The target is dihydrofolate reductase from Streptomyces.

Target sequence: MTFTATVFIGTSLDGYIARPDDDIEWLTSRGERAGDLGFFEFLDSVDAVIMGRNTYDKVAGFGEENWHFGDRHVGVLSTTLPQDADPRITVYRDMDGLVADLDKRGTKHVYPDGGRLIQSFIRAGRIQHFVISVAPVLIGAGHRLFGELLKDVPLRLDSAADAGGGFAQLRYTVET

Starting minibinder sequence: GLTKEERARKILRDAYHQAMYLIHLGITQMAASDLDPSADDPRFQKKMKKAMKRAERVMKRAKKEVQ

Here is the predicted structure of the unmutated complex.
Amino acid sequence: MTFTATVFIGTSLDGYIARPDDDIEWLTSRGERAGDLGFFEFLDSVDAVIMGRNTYDKVAGFGEENWHFGDRHVGVLSTTLPQDADPRITVYRDMDGLVADLDKRGTKHVYPDGGRLIQSFIRAGRIQHFVISVAPVLIGAGHRLFGELLKDVPLRLDSAADAGGGFAQLRYTVET
Amino acid sequence: GLTKEERARKILRDAYHQAMYLIHLGITQMAASDLDPSADDPRFQKKMKKAMKRAERVMKRAKKEVQ
């Protein structure tokens, strides 16, 4: 194994990352009172950010001043995005090609961003760490952070902390 | 302890990190489904405007605190 991948994400207590219509006001309203939950310290440790097409379209369309990835390698996993669509990114067609290129680049720490991409990494056995910020709310419906698995993925608890603003921050390492 | 100047810099830095994290959440967690397929979609723009307003409030409060 040549790189570590970490999930860094906020959820409701009942395990959702967004409402069915993608609304996240339940999270951002509480996050406004909670600081950055360690996000920028985490991002300082990251060599590569990987996202799906939908996340990329949002990032690309929002404006260059909001490109907060700096000089980090940015990859987009997509079967449809042209490979020359954006000089700031590398387009990958599948997980195997993505892993091979990250290995060739000597990548050490990967941030897969977006719920569907995270689930793809988990199914491929490619996540080593979870940092989950749990908001103090039940929302009852929405898009779950985790999808179906063929088998359980055992975890070791690294820490559980009051992260402010009513958030519990849970850090786990995947056991293999 | 911290000088008055050092405390002011910490407050502003922490607020900037919080504001940018709110913007990051808006871009990335609001992309969970296929319902808003482009950044130009009015539904995404409306939700993103709320996240931007929250980021703005965070910075305003910090600047007021250090004045």
């Amino acid at each position: 194994m040549t790189f570590t991948a970490t999930v860094f994400i906020g959820t409701s207590l009942d395990g959702y990352i967004a409402r069915p219509d993608d609304d996240i006001e339940w999270l951002t309203s509480r996050g406004e009172r909670a600081g950055d939950l360690g996000f920028f310290e985490f991002l300082d440790s990251v060599d590569a950010v990987i996202m799906g097409r939908n996340t990329y379209d949002k990032v690309a369309g929002f404006g260059e001043e909001n490109w907060h990835f700096g000089d980090r390698h940015v990859g987009v996993l997509s079967t449809t995005l042209p490979q020359d669509a954006d000089p700031r990114i590398t387009v990958y067609r599948d997980m195997d090609g993505l892993v091979a290129d990250l290995d060739k680049r000597g990548t050490k720490h990967v941030y897969p961003d977006g719920g569907r991409l995270i689930q793809s990494f988990i199914r491929a056995g490619r996540i080593q760490h979870f940092v989950i910020s749990v908001a103090p709310v039940l929302i009852g419906a929405g898009h779950r952070l985790f999808g179906e698995l063929l088998k359980d993925v055992p975890l070791r608890l690294d820490s559980a902390a009051d992260a402010g603003g009513g958030f519990a921050q849970l850090r786990y390492t995947v056991e293999t | 302890g911290l000088t008055k100047e050092e405390r002011a810099r910490k407050i502003l830095r922490d607020a900037y990190h919080q504001a940018m994290y709110l913007i990051h959440l808006g871009i990335t967690q609001m992309a969970a489904s296929d319902l808003d397929p482009s950044a130009d979609d009015p539904r995404f723009q409306k939700k993103m405007k709320k996240a931007m307003k929250r980021a703005e409030r965070v910075m305003k409060r910090a600047k007021k605190e250090v004045q």

All structures and binding outcomes described here are computed predictions, not measurements.

Once the T28A swap is made, binding is expected to decrease relative to the starting design, which serves as the baseline. Thr28, in the binder's first helix, rests against Thr55 and Asp113 of the target. Alanine only grazes these residues and Gly114, so the shorter side chain probably leaves the space underfilled. Threonine stays.

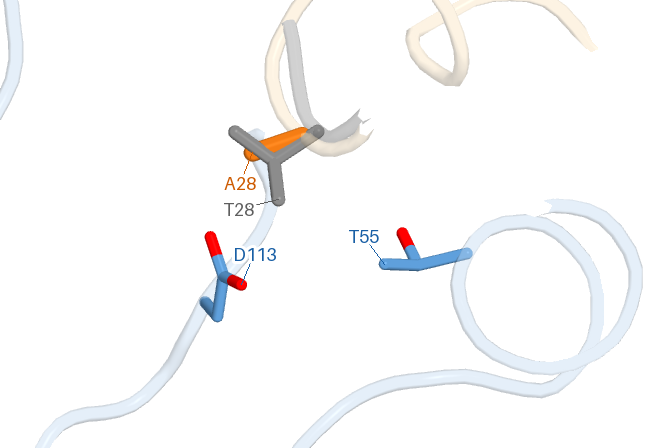
The T28A swap beside target Thr55 and Asp113, with the old side chain in gray, the new one in orange and target residues in blue. These views use one predicted model apiece and draw its polar contacts as dashes; the text follows the consensus of the predictions, so the two can differ.

Benchmarked against the baseline, the I23T design ranks far lower for predicted binding. Binder Ile23, also in the first helix, makes only glancing contact with target Asn66, too little to explain so large a loss. Threonine is more polar and less suited to a helix, but the variant cannot be placed reliably on the target, so the cause remains uncertain. Isoleucine is retained.

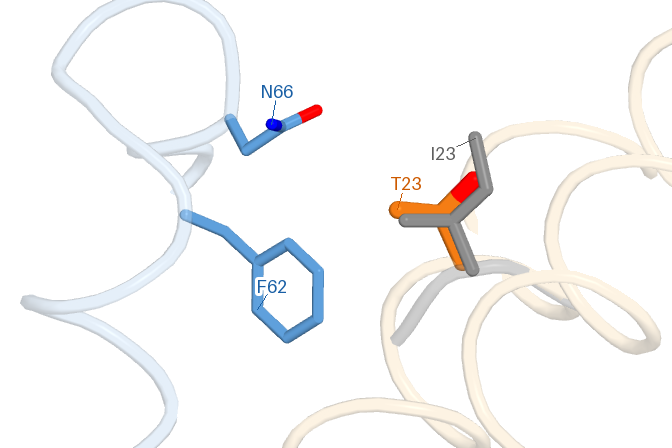
The I23T swap, shown with target Phe62 and Asn66.

There is reason to expect that Q18H makes binding stronger. Gln18, in the binder's first helix, hydrogen-bonds to the backbone of target Gly31 and Glu32 and lies against Gly35. Histidine preserves these contacts, adds a hydrogen bond to the Gly35 backbone and packs against Glu32. Its flat, polar ring appears to suit this glycine-rich stretch, where the main chain is easy to reach. This design becomes the baseline.

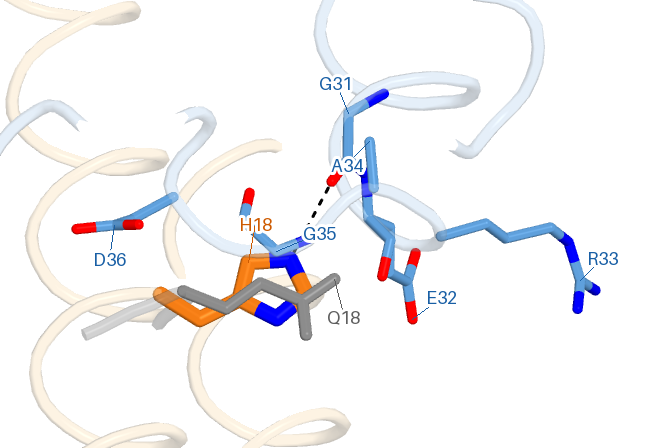
The Q18H swap alongside the target segment from Gly31 to Asp36.

The predicted effect of A31S on binding is roughly neutral. Ala31, at the end of the binder's first helix, sits against target Asn54 and Lys58, whereas serine brushes these two and Thr55. The added hydroxyl gains no hydrogen bond to the target, and the side chain is presumably small enough to be tolerated. The baseline keeps alanine.

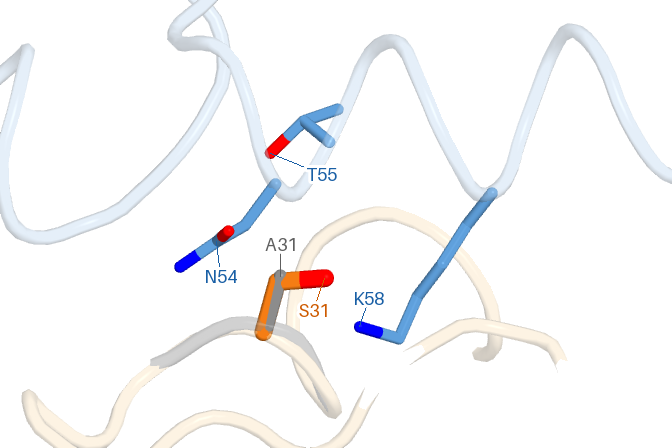
The A31S swap near target Asn54, Thr55 and Lys58.

With I27L in place, binding is expected to increase over the baseline. At this first-helix position, both isomers contact target Lys58, Val59 and Phe62. The change lies around Phe62, which gains binder Ile23 as a partner and loses binder Phe44. Leucine branches farther from the backbone and favors helices, which may ease the fit against this largely nonpolar patch, though the contacts alone do not settle the reason. Leu27 joins His18 in the baseline.

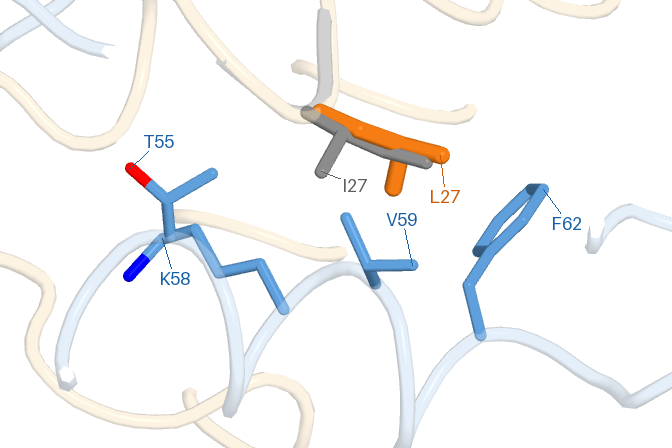
The I27L swap among target Thr55, Lys58, Val59 and Phe62.

Set against that baseline, the G26Y design ranks lower for predicted binding. Gly26, in the binder's first helix, scarcely reaches target Ile24. Tyrosine packs against target Ile24 and Thr28 and hydrogen-bonds to Glu25 and Thr28, while binder Ala39 loses its contact with target Gly61. The added contacts do not explain the decline; fitting in the large ring may cost more than they return. Glycine stays.

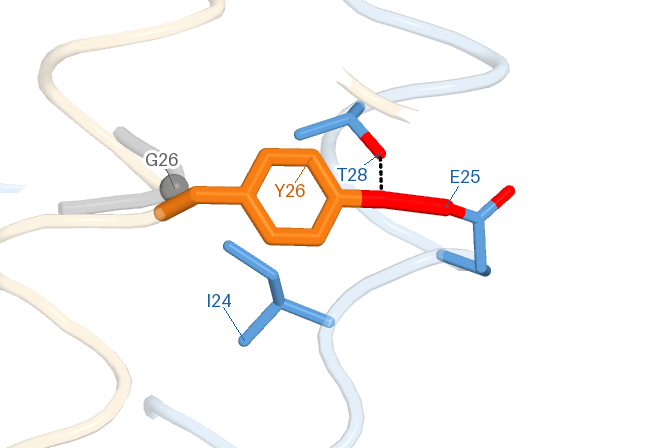
The G26Y swap with target Ile24, Glu25 and Thr28.

There are grounds to expect that A31L weakens binding. In the current baseline, binder Ala31 nestles against target Asn54 and Thr55. Leucine instead meets target His143, and its backbone hydrogen-bonds to Asp22. Binder Gln29 gains contact with target Ile17, but binder Met30 loses its packing against Asp22, Ser33 its backbone bond to that residue, and Ala32 its contact with His143. Since serine is tolerated here, the likely problem is bulk that displaces the helix end and the adjoining loop. Alanine is kept.

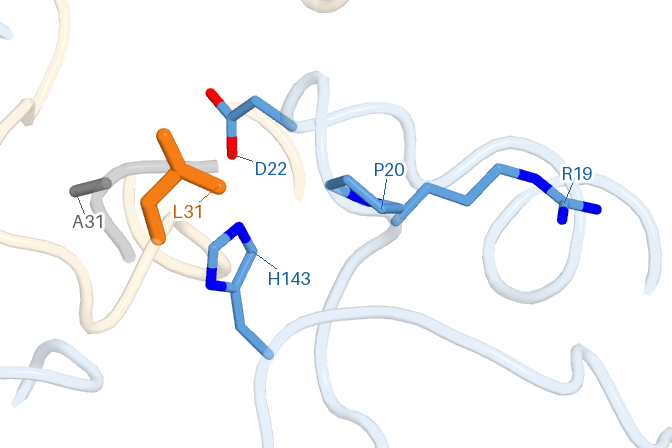
The A31L swap, with the old binder laid onto the new pose, near target Arg19, Pro20, Asp22 and His143.

For H18Q, the computed effect on binding is strongly unfavorable. Returning the binder to glutamine preserves the hydrogen bonds to the backbone of target Gly31 and Glu32, but gives up the bond to Gly35 and the packing against Glu32. These are the very contacts that histidine brings, which supports their importance now that Leu27 is also present. His18 remains.

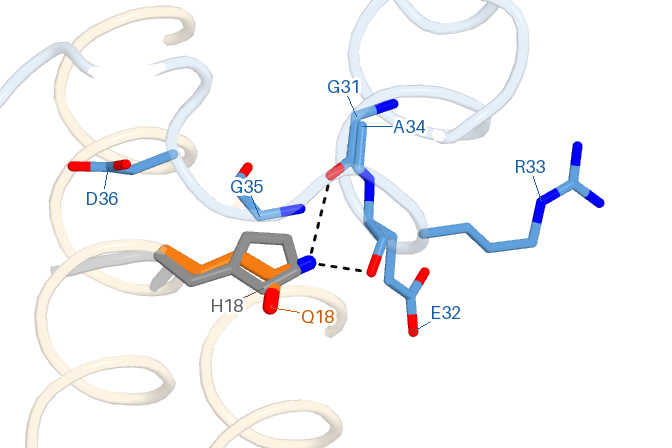
The H18Q swap beside target residues Gly31 through Asp36.

Once H17N is introduced, binding is expected to stay about level with the baseline. Histidine and asparagine both lean on target Asp36 and Phe40 from the first helix, although binder Ile23 loses touch with target Phe62 in the variant. A ring seems unnecessary at position 17 so long as both local contacts survive. The swap is not carried forward.

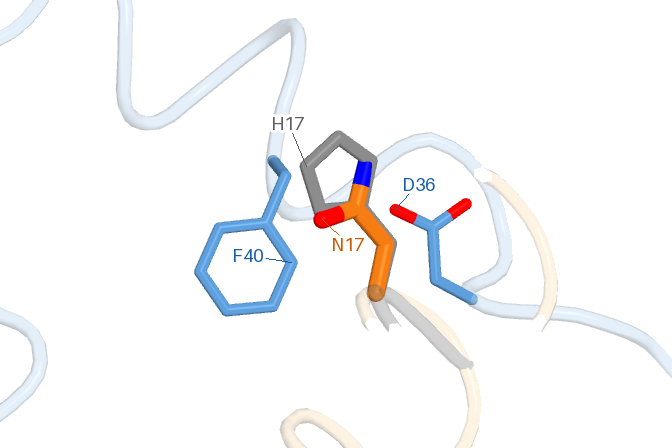
The H17N swap next to target Asp36 and Phe40.

Compared with the baseline, the L27N design ranks far lower for predicted binding. Binder Leu27 spans target Lys58, Val59 and Phe62, while asparagine retains only Val59. A polar amide is probably a poor match for a surface made of a valine, an aromatic ring and the hydrocarbon stem of a lysine, all of which isoleucine also covers. Leucine stays.

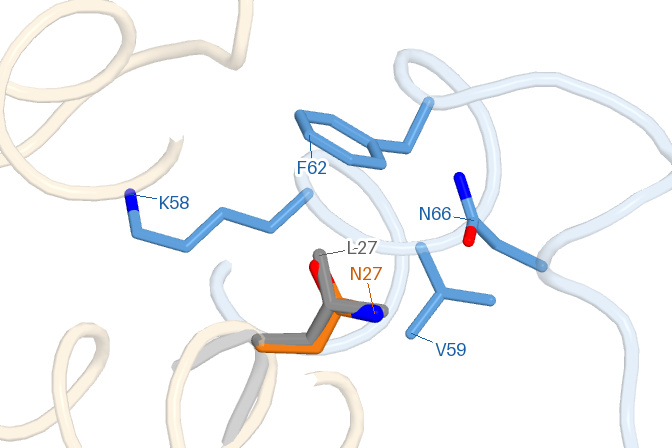
The L27N swap with target Lys58, Val59, Phe62 and Asn66.

There is reason to expect weaker binding from Y21H. Tyr21, in the binder's first helix, lies against target Phe8, Asp36, Leu37 and Phe39. Histidine adds a hydrogen bond to the Asp36 backbone but no longer reaches Phe8. Contacts also shift farther along the binder: among other changes, Met30 trades target Ile24 for Lys58, and Ser33 loses its backbone bond to target Asp22. This mostly hydrophobic pocket appears to prefer the larger ring, and tyrosine is retained.

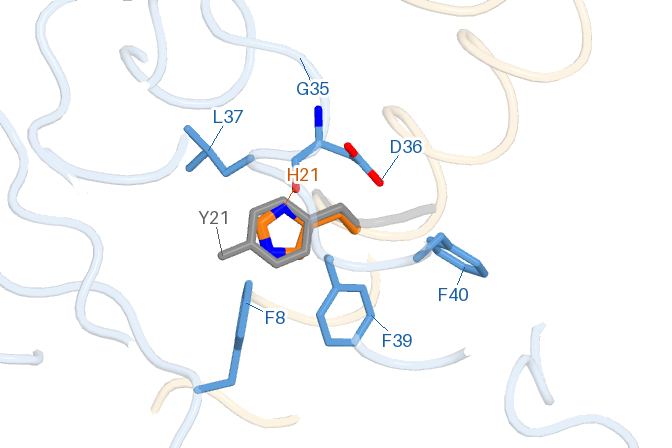
The Y21H swap amid target Phe8, Asp36, Leu37 and Phe39.

The joint effect of H17M and K47S is predicted to be unfavorable for binding. Binder Met17 keeps contact with target Phe40 but not Asp36. In the binder's second helix, Lys47 hydrogen-bonds to the backbone of target Asp21 and lies along Asp21 and Asp23, whereas serine merely skims Ile24. The binder's loop shifts too, with its Asp36 meeting target Asn54, Ser33 losing its backbone bond to target Asp22, and Ala39 leaving target Gly61. Removing a positive charge from an acidic patch is plausibly costly, but the two swaps cannot be judged separately. Neither is kept.

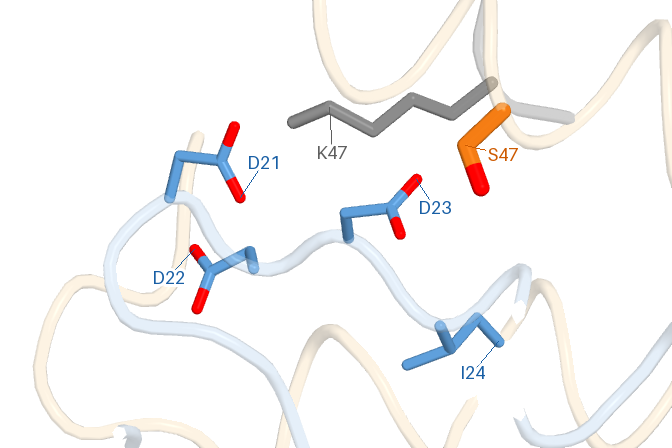
The K47S swap near target Asp21, Asp22, Asp23 and Ile24.

With M30D in place, binding is expected to fall below the baseline. Met30, late in the binder's first helix, packs against target Asp22 and Ile24. Aspartate forms a salt bridge with target Lys58 but also brings its negative charge close to Asp22. Among the accompanying shifts, binder Leu27 parts from Lys58, Ile23 leaves target Phe62, and Ala31 moves from target Asn54 to Asp22 and His143. Repulsion and lost packing probably outweigh the salt bridge. Methionine stays.

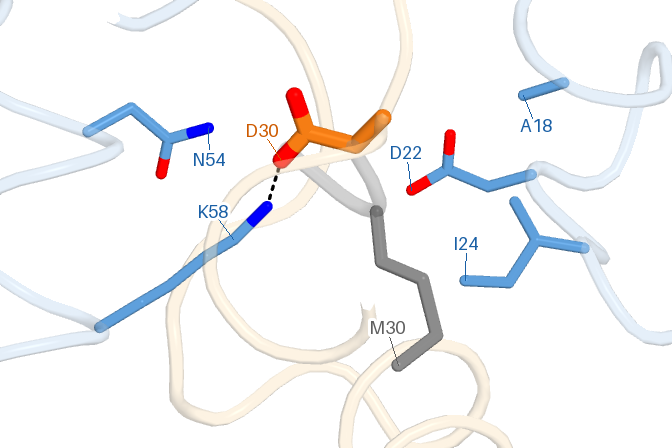
The M30D swap with target Asp22, Ile24, Asn54 and Lys58.

Benchmarked against the baseline, the design combining H18Q and M30A ranks far lower for predicted binding. Binder Gln18 again lacks the hydrogen bond to target Gly35 and the packing against Glu32, while Ala30 holds target Ile24 but releases Asp22. Binder Gln29 gains target Ile17, but Tyr21, Leu22 and Ile23 lose target Phe8, Gly31 and Phe62, respectively. Because H18Q alone produces a large drop, this design says little about alanine at position 30. Both swaps are set aside.

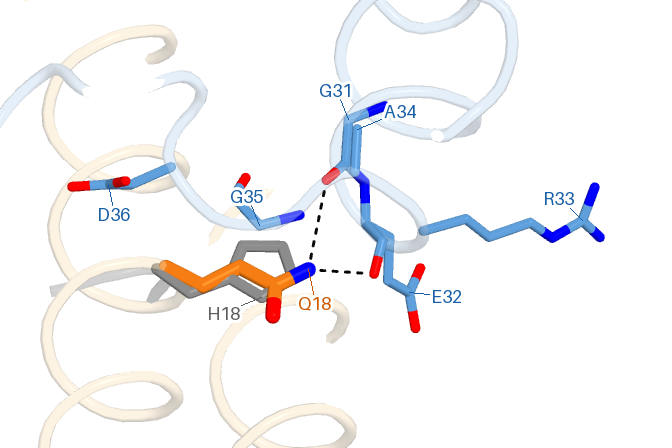
The H18Q swap of the paired design, along target Gly31 to Asp36.

There is reason to expect that D36F and A51V together strengthen binding. Asp36, in the binder's loop, sits close to the like charge of target Asp22. Phenylalanine removes that pairing, packs against Asp22 and Lys58, and hydrogen-bonds to Lys58 through its backbone. In the second helix, Ala51 has no consistent target contact, and valine only just reaches target Thr28.

Elsewhere, binder His24 gains a hydrogen bond to target Asp113, and target Asp21 gains packing from Leu35 and a salt bridge from Lys47. Binder Ile23, Leu27 and Met30 lose target Phe62, Lys58 and Asp22, respectively. Relief of charge repulsion is a plausible contributor, but neither swap is tested alone, so the credit belongs to the pair. Both are carried forward.

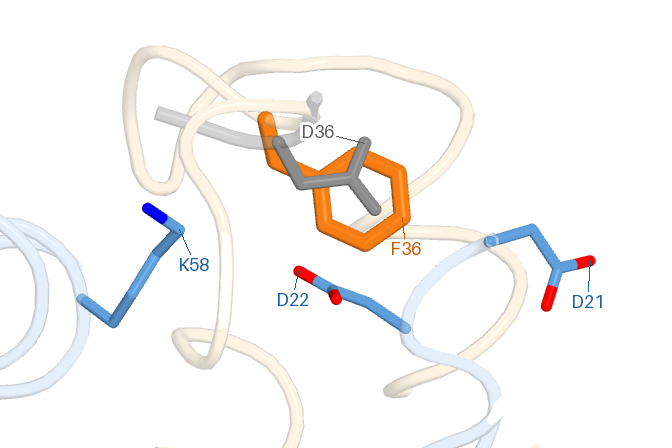
The D36F swap beside target Asp21, Asp22 and Lys58.

The best design overall carries Q18H, I27L, D36F and A51V. It ranks far above the start for predicted binding, and its interface is modelled with confidence.

Final sequence: GLTKEERARKILRDAYHHAMYLIHLGLTQMAASDLFPSADDPRFQKKMKKVMKRAERVMKRAKKEVQ

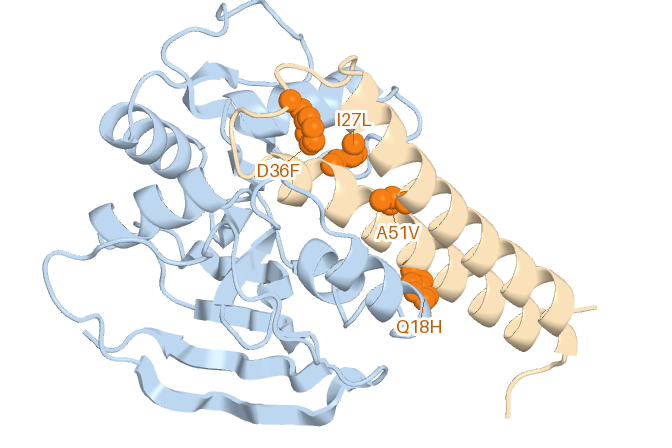
The whole final complex, with the target in pale blue, the binder in pale orange and side chains that differ from the start as orange spheres.

Against this target, the predictions favor a binder whose first helix carries the core of the interface: histidine at 18 to bond with the target backbone, a large aromatic at 21, leucine at 27 for the nonpolar patch, and threonine over alanine at 28. They also prefer isoleucine to threonine at 23 and small residues at 26 and 31, while 17 accepts histidine or asparagine. Phenylalanine at 36 is favored together with valine at 51. Binder His24 and Gln29 supply hydrogen bonds, and Lys47, Arg54, Arg57 and Arg61 pair with target carboxylates, though none of these is varied alone. The predictions argue against negative charge near target Asp22, bulk at binder positions 26 and 31, and giving up hydrophobic packing for an extra polar contact.